# A nanobody against a sulfur carrier subunit

A phenylalanine on a loop of the target, the molybdopterin synthase sulfur carrier subunit from Pseudidiomarina, lay where the starting nanobody's CDRs and framework converged. All structures and effects on binding described here were computed, and none has been tested experimentally.

Target: MVKVKFFAALRERLNCAELTLDCGPNETLATLRARLVDLHPSWQTELHDKDVLCAKNFSFCGWQDRVSAGDELAFFPPVTGG

Starting nanobody: QVQLQESGGGLVQAGGSLRLSCAASGTISSINISGWYRQAPGKERELVAGIDSDGDTKYADSVKGRFTISRDNAKNTVYLQMNSLKPEDTAVYYCAVMAPYSSGRAGFEQYWGQGTQVTVSS

Backbone model:
């Protein structure tokens, strides 16, 4: 299982602060982002159509970085006030 | 521009304690994610402890129960309390902070300190 948190305006626009998700052996940040939209189609505008930043285990990461069970992921909007 | 100043490192005997501080300067109004990393000679840098803006924490298994991360948002400072220190904790400790641009620009940046040496003698 992987813990996912949403911060700043993203948290409010999704009406979701955090959730947990199962994790496959070849999961990346990009595939997980796509799976979140599959599970929550109303999130497509915020998570698919807009720029989003990601962090893994308290460090910025790339979208091709691997995700393992027990990881904590965070998604951030590109602009908080705008 | 954000700059990080670590302090509190030094030489300590095994079983002792140290408290590291990481003071952020510049225009950061809040820190969303911060953490401490360490790198011993000949080894890769590893996460020691992290804390987010909700107060949730994560620790490396090797330091659980001995180290405590905390933050003081009024001072833009992140602390690492290190108790029951072991020679294996000897490393350069780096502070890292992830925060949004203060001007409302798109994105978040990760900022790193210069590092502070911690040496634990047996």
């Amino acid at each position: 299982m992987v813990k996912v948190k949403f911060f700043a305006a993203l948290r409010e626009r999704l009406n979701c602060a955090e959730l947990t998700l199962d994790c496959g052996p070849n999961e990346t940040l990009a595939t997980l982002r796509a799976r979140l939209v599959d599970l929550h189609p109303s999130w497509q505008t915020e998570l698919h159509d807009k720029d989003v930043l990601c962090a893994k285990n308290f460090s910025f990461c790339g979208w091709q970085d691997r995700v393992s069970a027990g990881d904590e992921l965070a998604f951030f909007p590109p602009v908080t006030g705008g | 521009q954000v700059q990080l100043q670590e302090s509190g490192g030094g030489l300590v005997q095994a079983g002792g304690s140290l408290r590291l501080s990481c003071a952020a300067s510049g225009t950061i109004s809040s820190i969303n994610i911060s953490g401490w990393y360490r790198q011993a000679p000949g080894k890769e840098r590893e996460l020691v402890a992290g804390i987010d803006s909700d107060g949730d924490t994560k620790y490396a298994d090797s330091v659980k129960g001995r180290f405590t991360i905390s933050r003081d948002n009024a001072k833009n400072t992140v602390y690492l309390q290190m108790n029951s220190l072991k020679p294996e904790d000897t490393a350069v400790y780096y502070c890292a902070v992830m925060a949004p641009y203060s001007s409302g620009r798109a994105g978040f940046e990760q900022y790193w300190g210069q590092g502070t040496q911690v040496t634990v003698s047996s």

Numbering is sequential along each chain, rather than by an antibody scheme. That loop residue, Phe58, formed an aromatic patch with the target's Phe7, Phe60 and Phe76. Beside it, the target's Lys3, Lys5 and Arg11 paired with CDR2 aspartates. Each candidate carried swaps in the nanobody and was compared with the current lead, the best design up to that point.

## The aromatic patch and its charged edge

The first candidate, M98I in CDR3, outperformed the starting design in silico and became the current lead. Isoleucine kept the target's Ser59 and Phe60 but traded Ala55 and Phe58 for Phe76. The shorter, branched side chain may have reseated the loop, since the binder's Pro100 and Phe108 now reached the target's Thr80.

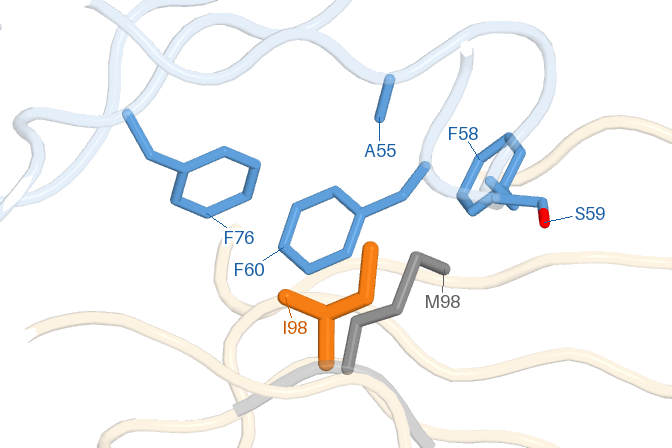
M98I near target Phe58, Phe60 and Phe76, with the old side chain gray, the new one orange and target residues blue. These views use one predicted model apiece and draw its polar contacts as dashes; the discussion ignores those that don't recur across predictions.

With D54N, P100L and F108W together, the modelled interaction got weaker. Neutral Asn54 in CDR2 lost the salt bridges to the target's Lys5 and Arg11, Leu100 left Thr80, and Trp108 gave up the target's Ala8, Pro77 and Thr80 while gaining Leu53. Any of these losses could have mattered.

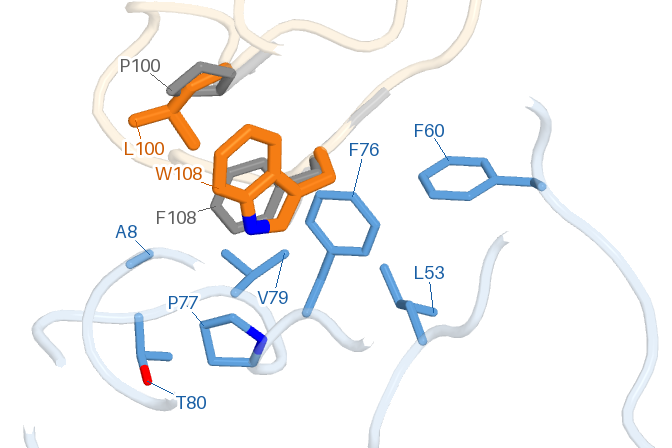
F108W and P100L with target Leu53, Phe76 and Thr80.

D56F, K58E and G104S were predicted to diminish binding sharply, and the complex could not be modelled reliably. The binder's Asp56 had paired with the target's Lys3 and Lys5, and its Lys58 had hydrogen-bonded to the target's Gly70 backbone. Disturbing this polar edge seemed likelier to blame than changing Gly104, which had no lasting contact.

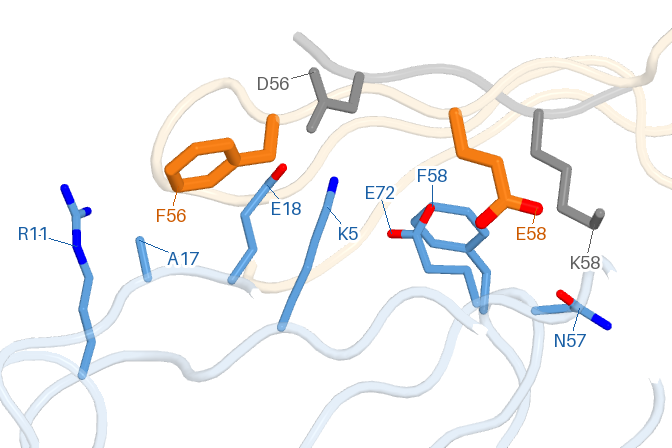
D56F and K58E with target Lys5, Phe58 and Glu72.

The CDR3 combination G104H, F108W and Q110D underperformed in silico. His104 only grazed the target's tail, while Trp108 spread onto its Leu53, Phe60 and Val79 but left Thr80. Asp110, perhaps too short, lost glutamine's hydrogen bonds to the target's Ser59 and Phe60 backbone.

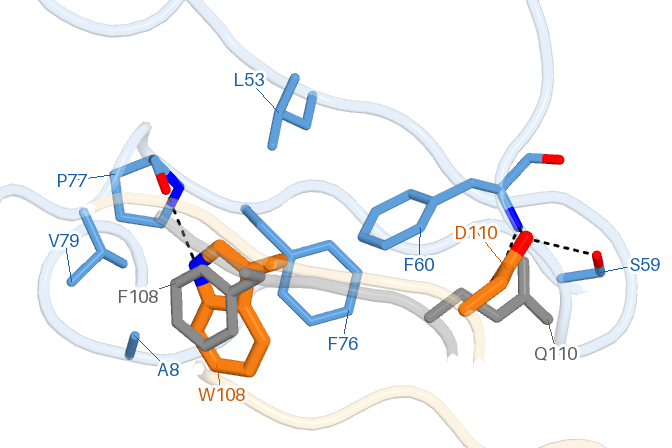
F108W and Q110D with target Ser59, Phe60 and Phe76.

N32Y in CDR1 was predicted to boost binding and was carried forward. Asparagine had rested against the target's Phe76 alone, whereas tyrosine also covered Phe7 and Ala8. A broad ring probably suited this nonpolar surface better than a small amide.

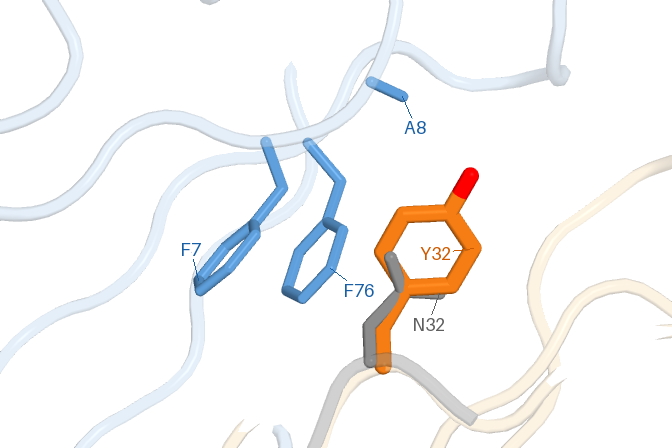
N32Y with target Phe7, Ala8 and Phe76.

D52E, F108L and Q110E together underperformed badly in silico, leaving no trustworthy binding geometry. The binder's Asp52 had paired with the target's Lys5 close to acidic Glu72, where a longer acid might fit poorly. The swaps also removed Phe108's ring and Gln110's amide, so the cause stayed open.

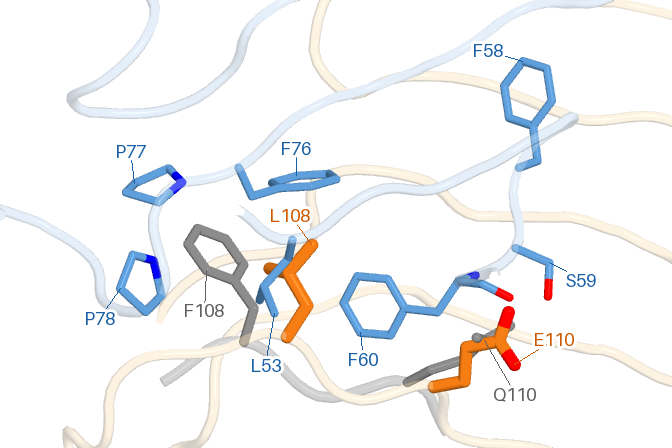
F108L and Q110E laid onto the earlier design's pose, with target Ser59, Phe60 and Phe76.

## The target's tail and the neighbouring patch

A106P alone made the modelled interaction weaker. The binder's Ala106 had used its backbone to hydrogen-bond with Thr80 in the target's C-terminal tail. Proline merely rested against that residue, and the lost bonding probably explained the drop.

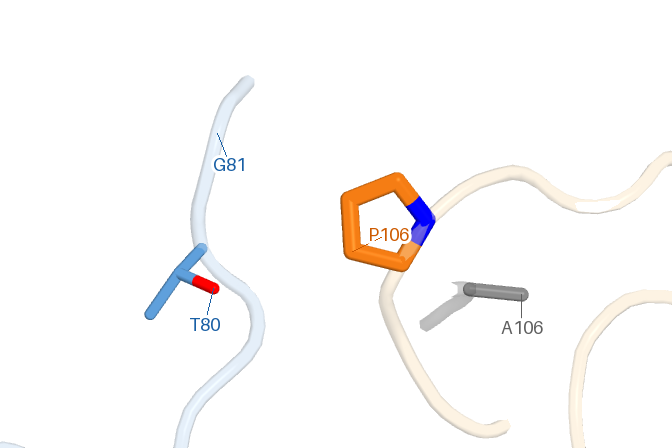
A106P with target Thr80 and Gly81.

Combining I33M, A106P and G107R made the modelled interaction stronger, and this candidate became the current lead. Flexible Met33 in CDR1 added the target's Ala74 to isoleucine's aromatic contacts. Pro106 now bonded backbone to backbone with the target's Thr80, as did Phe108 with Pro78, although Arg107 only brushed the tail. Proline's effect evidently depended on its company, but neither accompanying swap could be credited separately.

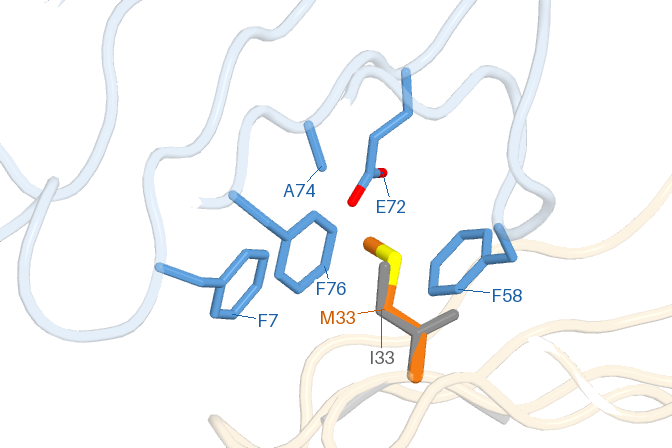
I33M with target Phe7, Phe58, Ala74 and Phe76.

S103G left predicted binding essentially unchanged and was not kept. Neither serine nor glycine at this CDR3 position made lasting contact with the target.

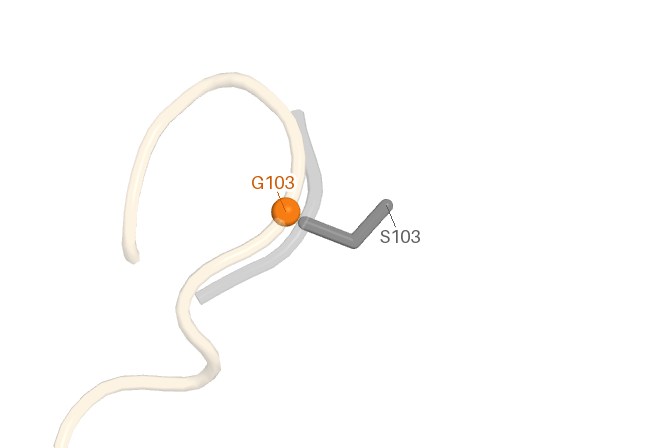
S103G, with no target residue near enough to draw.

M33I, R107G and Q110E were predicted to diminish binding greatly. The two reversions left Pro106 in its earlier setting, and the backbone bonds to the target's Pro78 and Thr80 vanished, along with the Ala74 contact. Glu110 retained glutamine's contacts, though its charge may have added a cost.

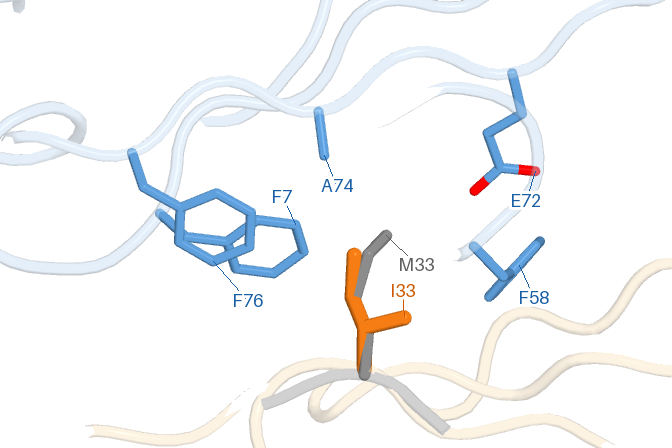
M33I with target Phe7, Phe58, Ala74 and Phe76.

The modelled interaction became much weaker with K58E, I98M and P106L. Met98 and Leu106 preserved their predecessors' contacts. The binder's Glu58 still lay against the target's Phe58 but lost the bond to the Gly70 backbone, plausibly because a carboxylate cannot replace lysine as a hydrogen-bond donor.

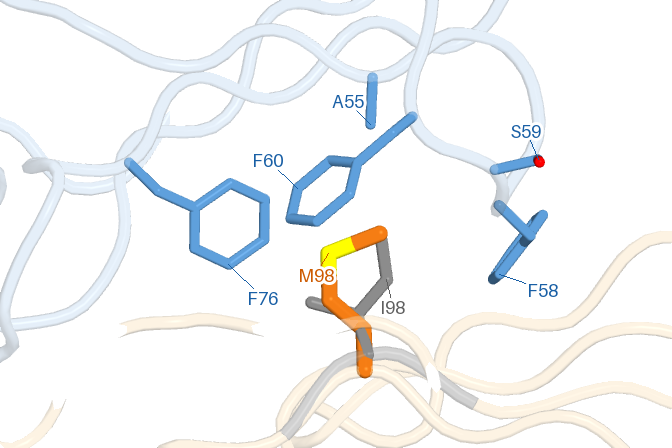
I98M with target Ser59, Phe60 and Phe76.

S102A performed about as well as the current lead in silico and was not adopted. This CDR3 position stayed clear of the target with or without its hydroxyl.

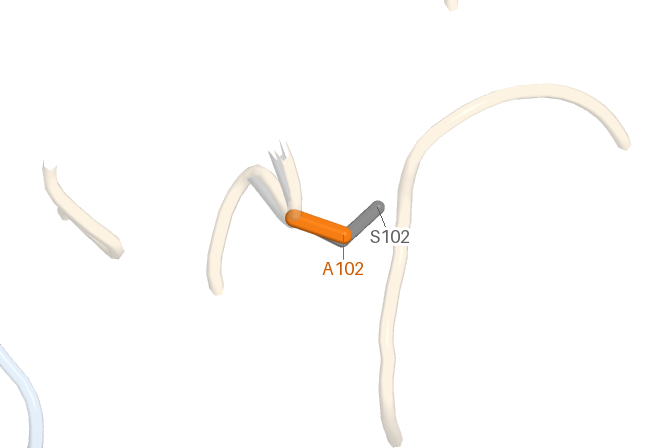
S102A, with no target residue close enough to show.

## Between the aromatic patch and the tail

The candidate bearing I98L, F108L and Q110E underperformed in silico. Leu98 lost the target's Ser59, while Glu110 kept the existing hydrogen bonds. Leu108 shifted toward the target's Leu53 and Phe60 and away from Ala8, Pro77 and Val79, suggesting that leucine could not span the surface as the ring had.

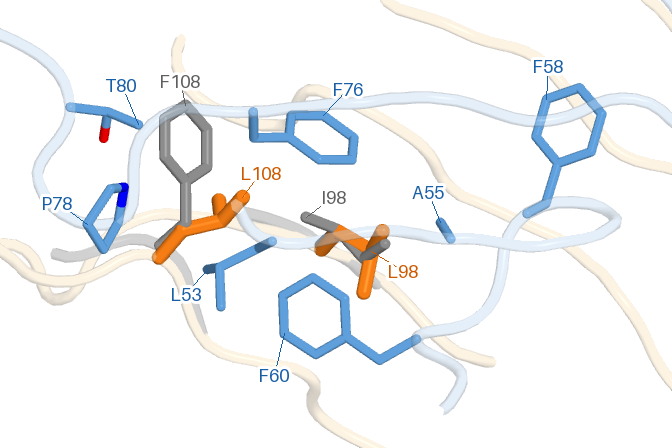
F108L and I98L with target Leu53, Phe60, Phe76 and Thr80.

I51K, R105V and F108Y were predicted to diminish binding. Binder positions 51, in CDR2, and 105, in CDR3, had only glancing contacts before and after. Tyr108 packed as phenylalanine had but lost the backbone bond to the target's Pro78, perhaps nudged by its added hydroxyl.

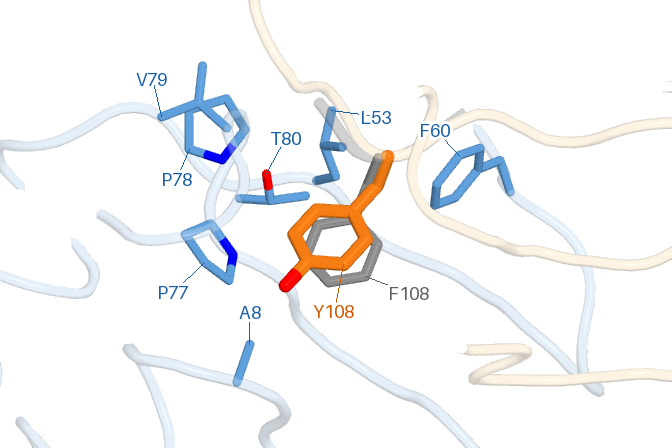
F108Y with target Pro77, Pro78, Val79 and Thr80.

M33I, F108L and Q110E made the modelled interaction far weaker. Ile33 lost the target's Phe7 and Ala74, and Leu108 lost its Ala8, Pro77 and Val79. Glu110 again held its contacts, so thinner packing from both CDR1 and CDR3 was a plausible cause.

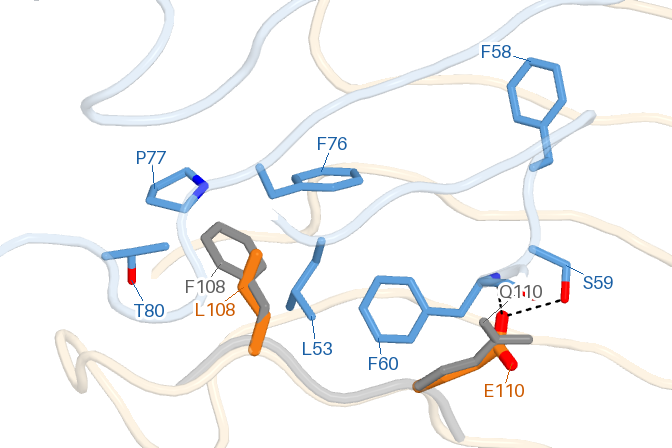
F108L and Q110E with target Ser59, Phe60, Phe76 and Thr80.

S34V in CDR1 made little difference in silico, and the current lead stood. Valine, like serine, only skimmed the target's Phe58.

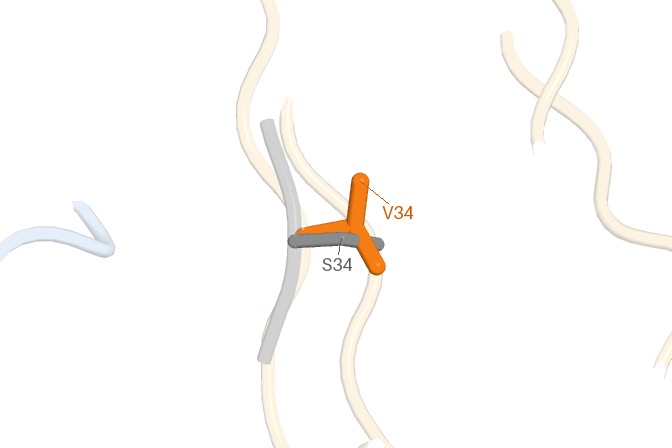
S34V, with no target residue within drawing range.

D54T, I98M and R107E were predicted to diminish binding severely, and no dependable complex emerged. Thr54 lacked the charge that had paired with the target's Lys5 and Arg11. Met98 undid an earlier gain and Glu107 reversed a charge near the tail, so their shares could not be separated.

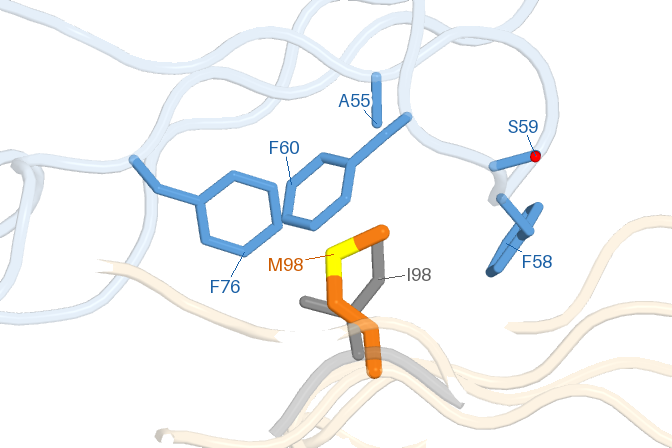
I98M with target Phe58, Phe60 and Phe76.

F108W on its own underperformed in silico. Tryptophan reached the target's Leu53 and Phe60 and hydrogen-bonded to the Pro77 backbone, but surrendered packing against Pro77 and Val79 and the backbone bond with Pro78. The larger ring apparently fitted less well along the tail.

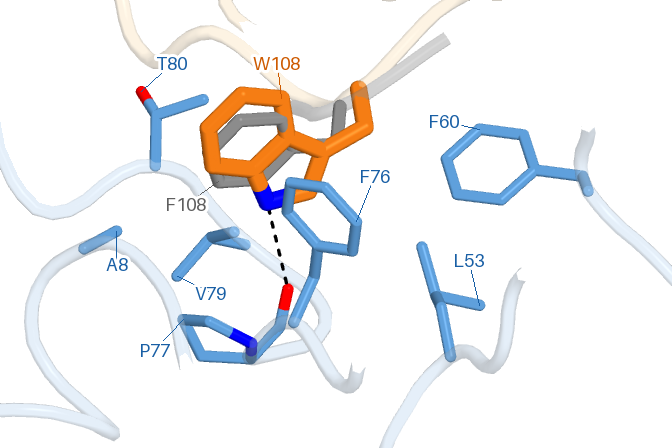
F108W with target Leu53, Phe60, Pro77 and Val79.

S29A, A99P and P100L were predicted to boost binding and were retained. Binder positions 29 and 99 stayed off the target, and Leu100 met its Thr80 as proline had. Elsewhere, the binder's Tyr32 gained a hydrogen bond to the Ala8 backbone and Pro106 another to Thr80, while contacts with the target's Lys3 and Ala74 disappeared. Moving the proline may have reshaped CDR3, but the contacts did not settle the cause.

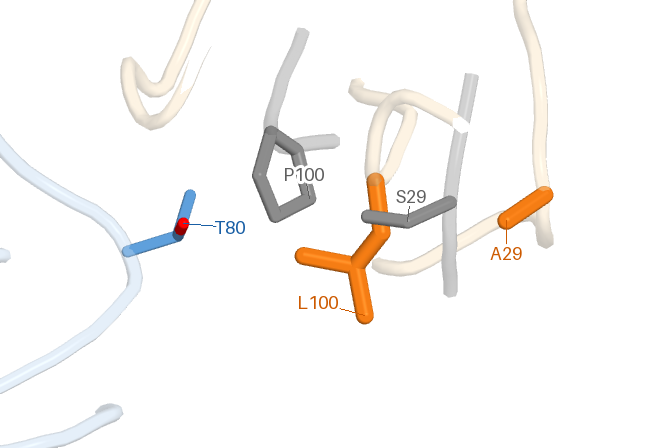
P100L and S29A, with target Thr80.

## The whole interface

That last candidate was the best overall. It carried S29A, N32Y, I33M, M98I, A99P, P100L, A106P and G107R, and far outperformed the starting nanobody in silico, with a confidently modelled interface.

Final nanobody: QVQLQESGGGLVQAGGSLRLSCAASGTIASIYMSGWYRQAPGKERELVAGIDSDGDTKYADSVKGRFTISRDNAKNTVYLQMNSLKPEDTAVYYCAVIPLYSSGRPRFEQYWGQGTQVTVSS

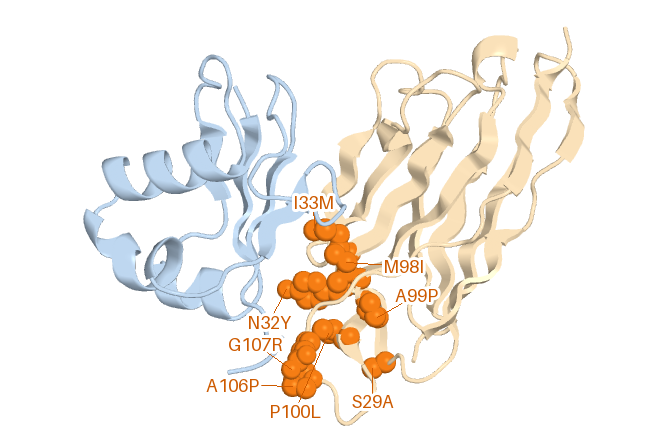
The final complex, with the target pale blue, the binder pale orange and side chains that differ from the start as orange spheres.

The predictions favored nonpolar cover for the target's aromatic patch: tyrosine at binder position 32, isoleucine at 98 and, less certainly, methionine at 33, supported by framework Tyr37 and Leu47. Phenylalanine at 108 linked that patch to the tail. Along the tail they favored backbone hydrogen bonds to the target's Pro78 and Thr80, with the binder's Pro106 succeeding only alongside Met33 and Arg107.

On the polar edges they favored the binder's Asp52, Asp54 and Asp56 facing the target's Lys5 and Arg11, its Lys58 donating to the Gly70 backbone, and its Gln110 bonding to Ser59 and Phe60. Candidates that changed those aspartates or put an acid at 58 or 110 all fared worse, though always with other swaps present. The predictions also argued against tryptophan at 108, against leucine or tyrosine there on less direct evidence, and against expecting much from small changes at 34, 102 or 103.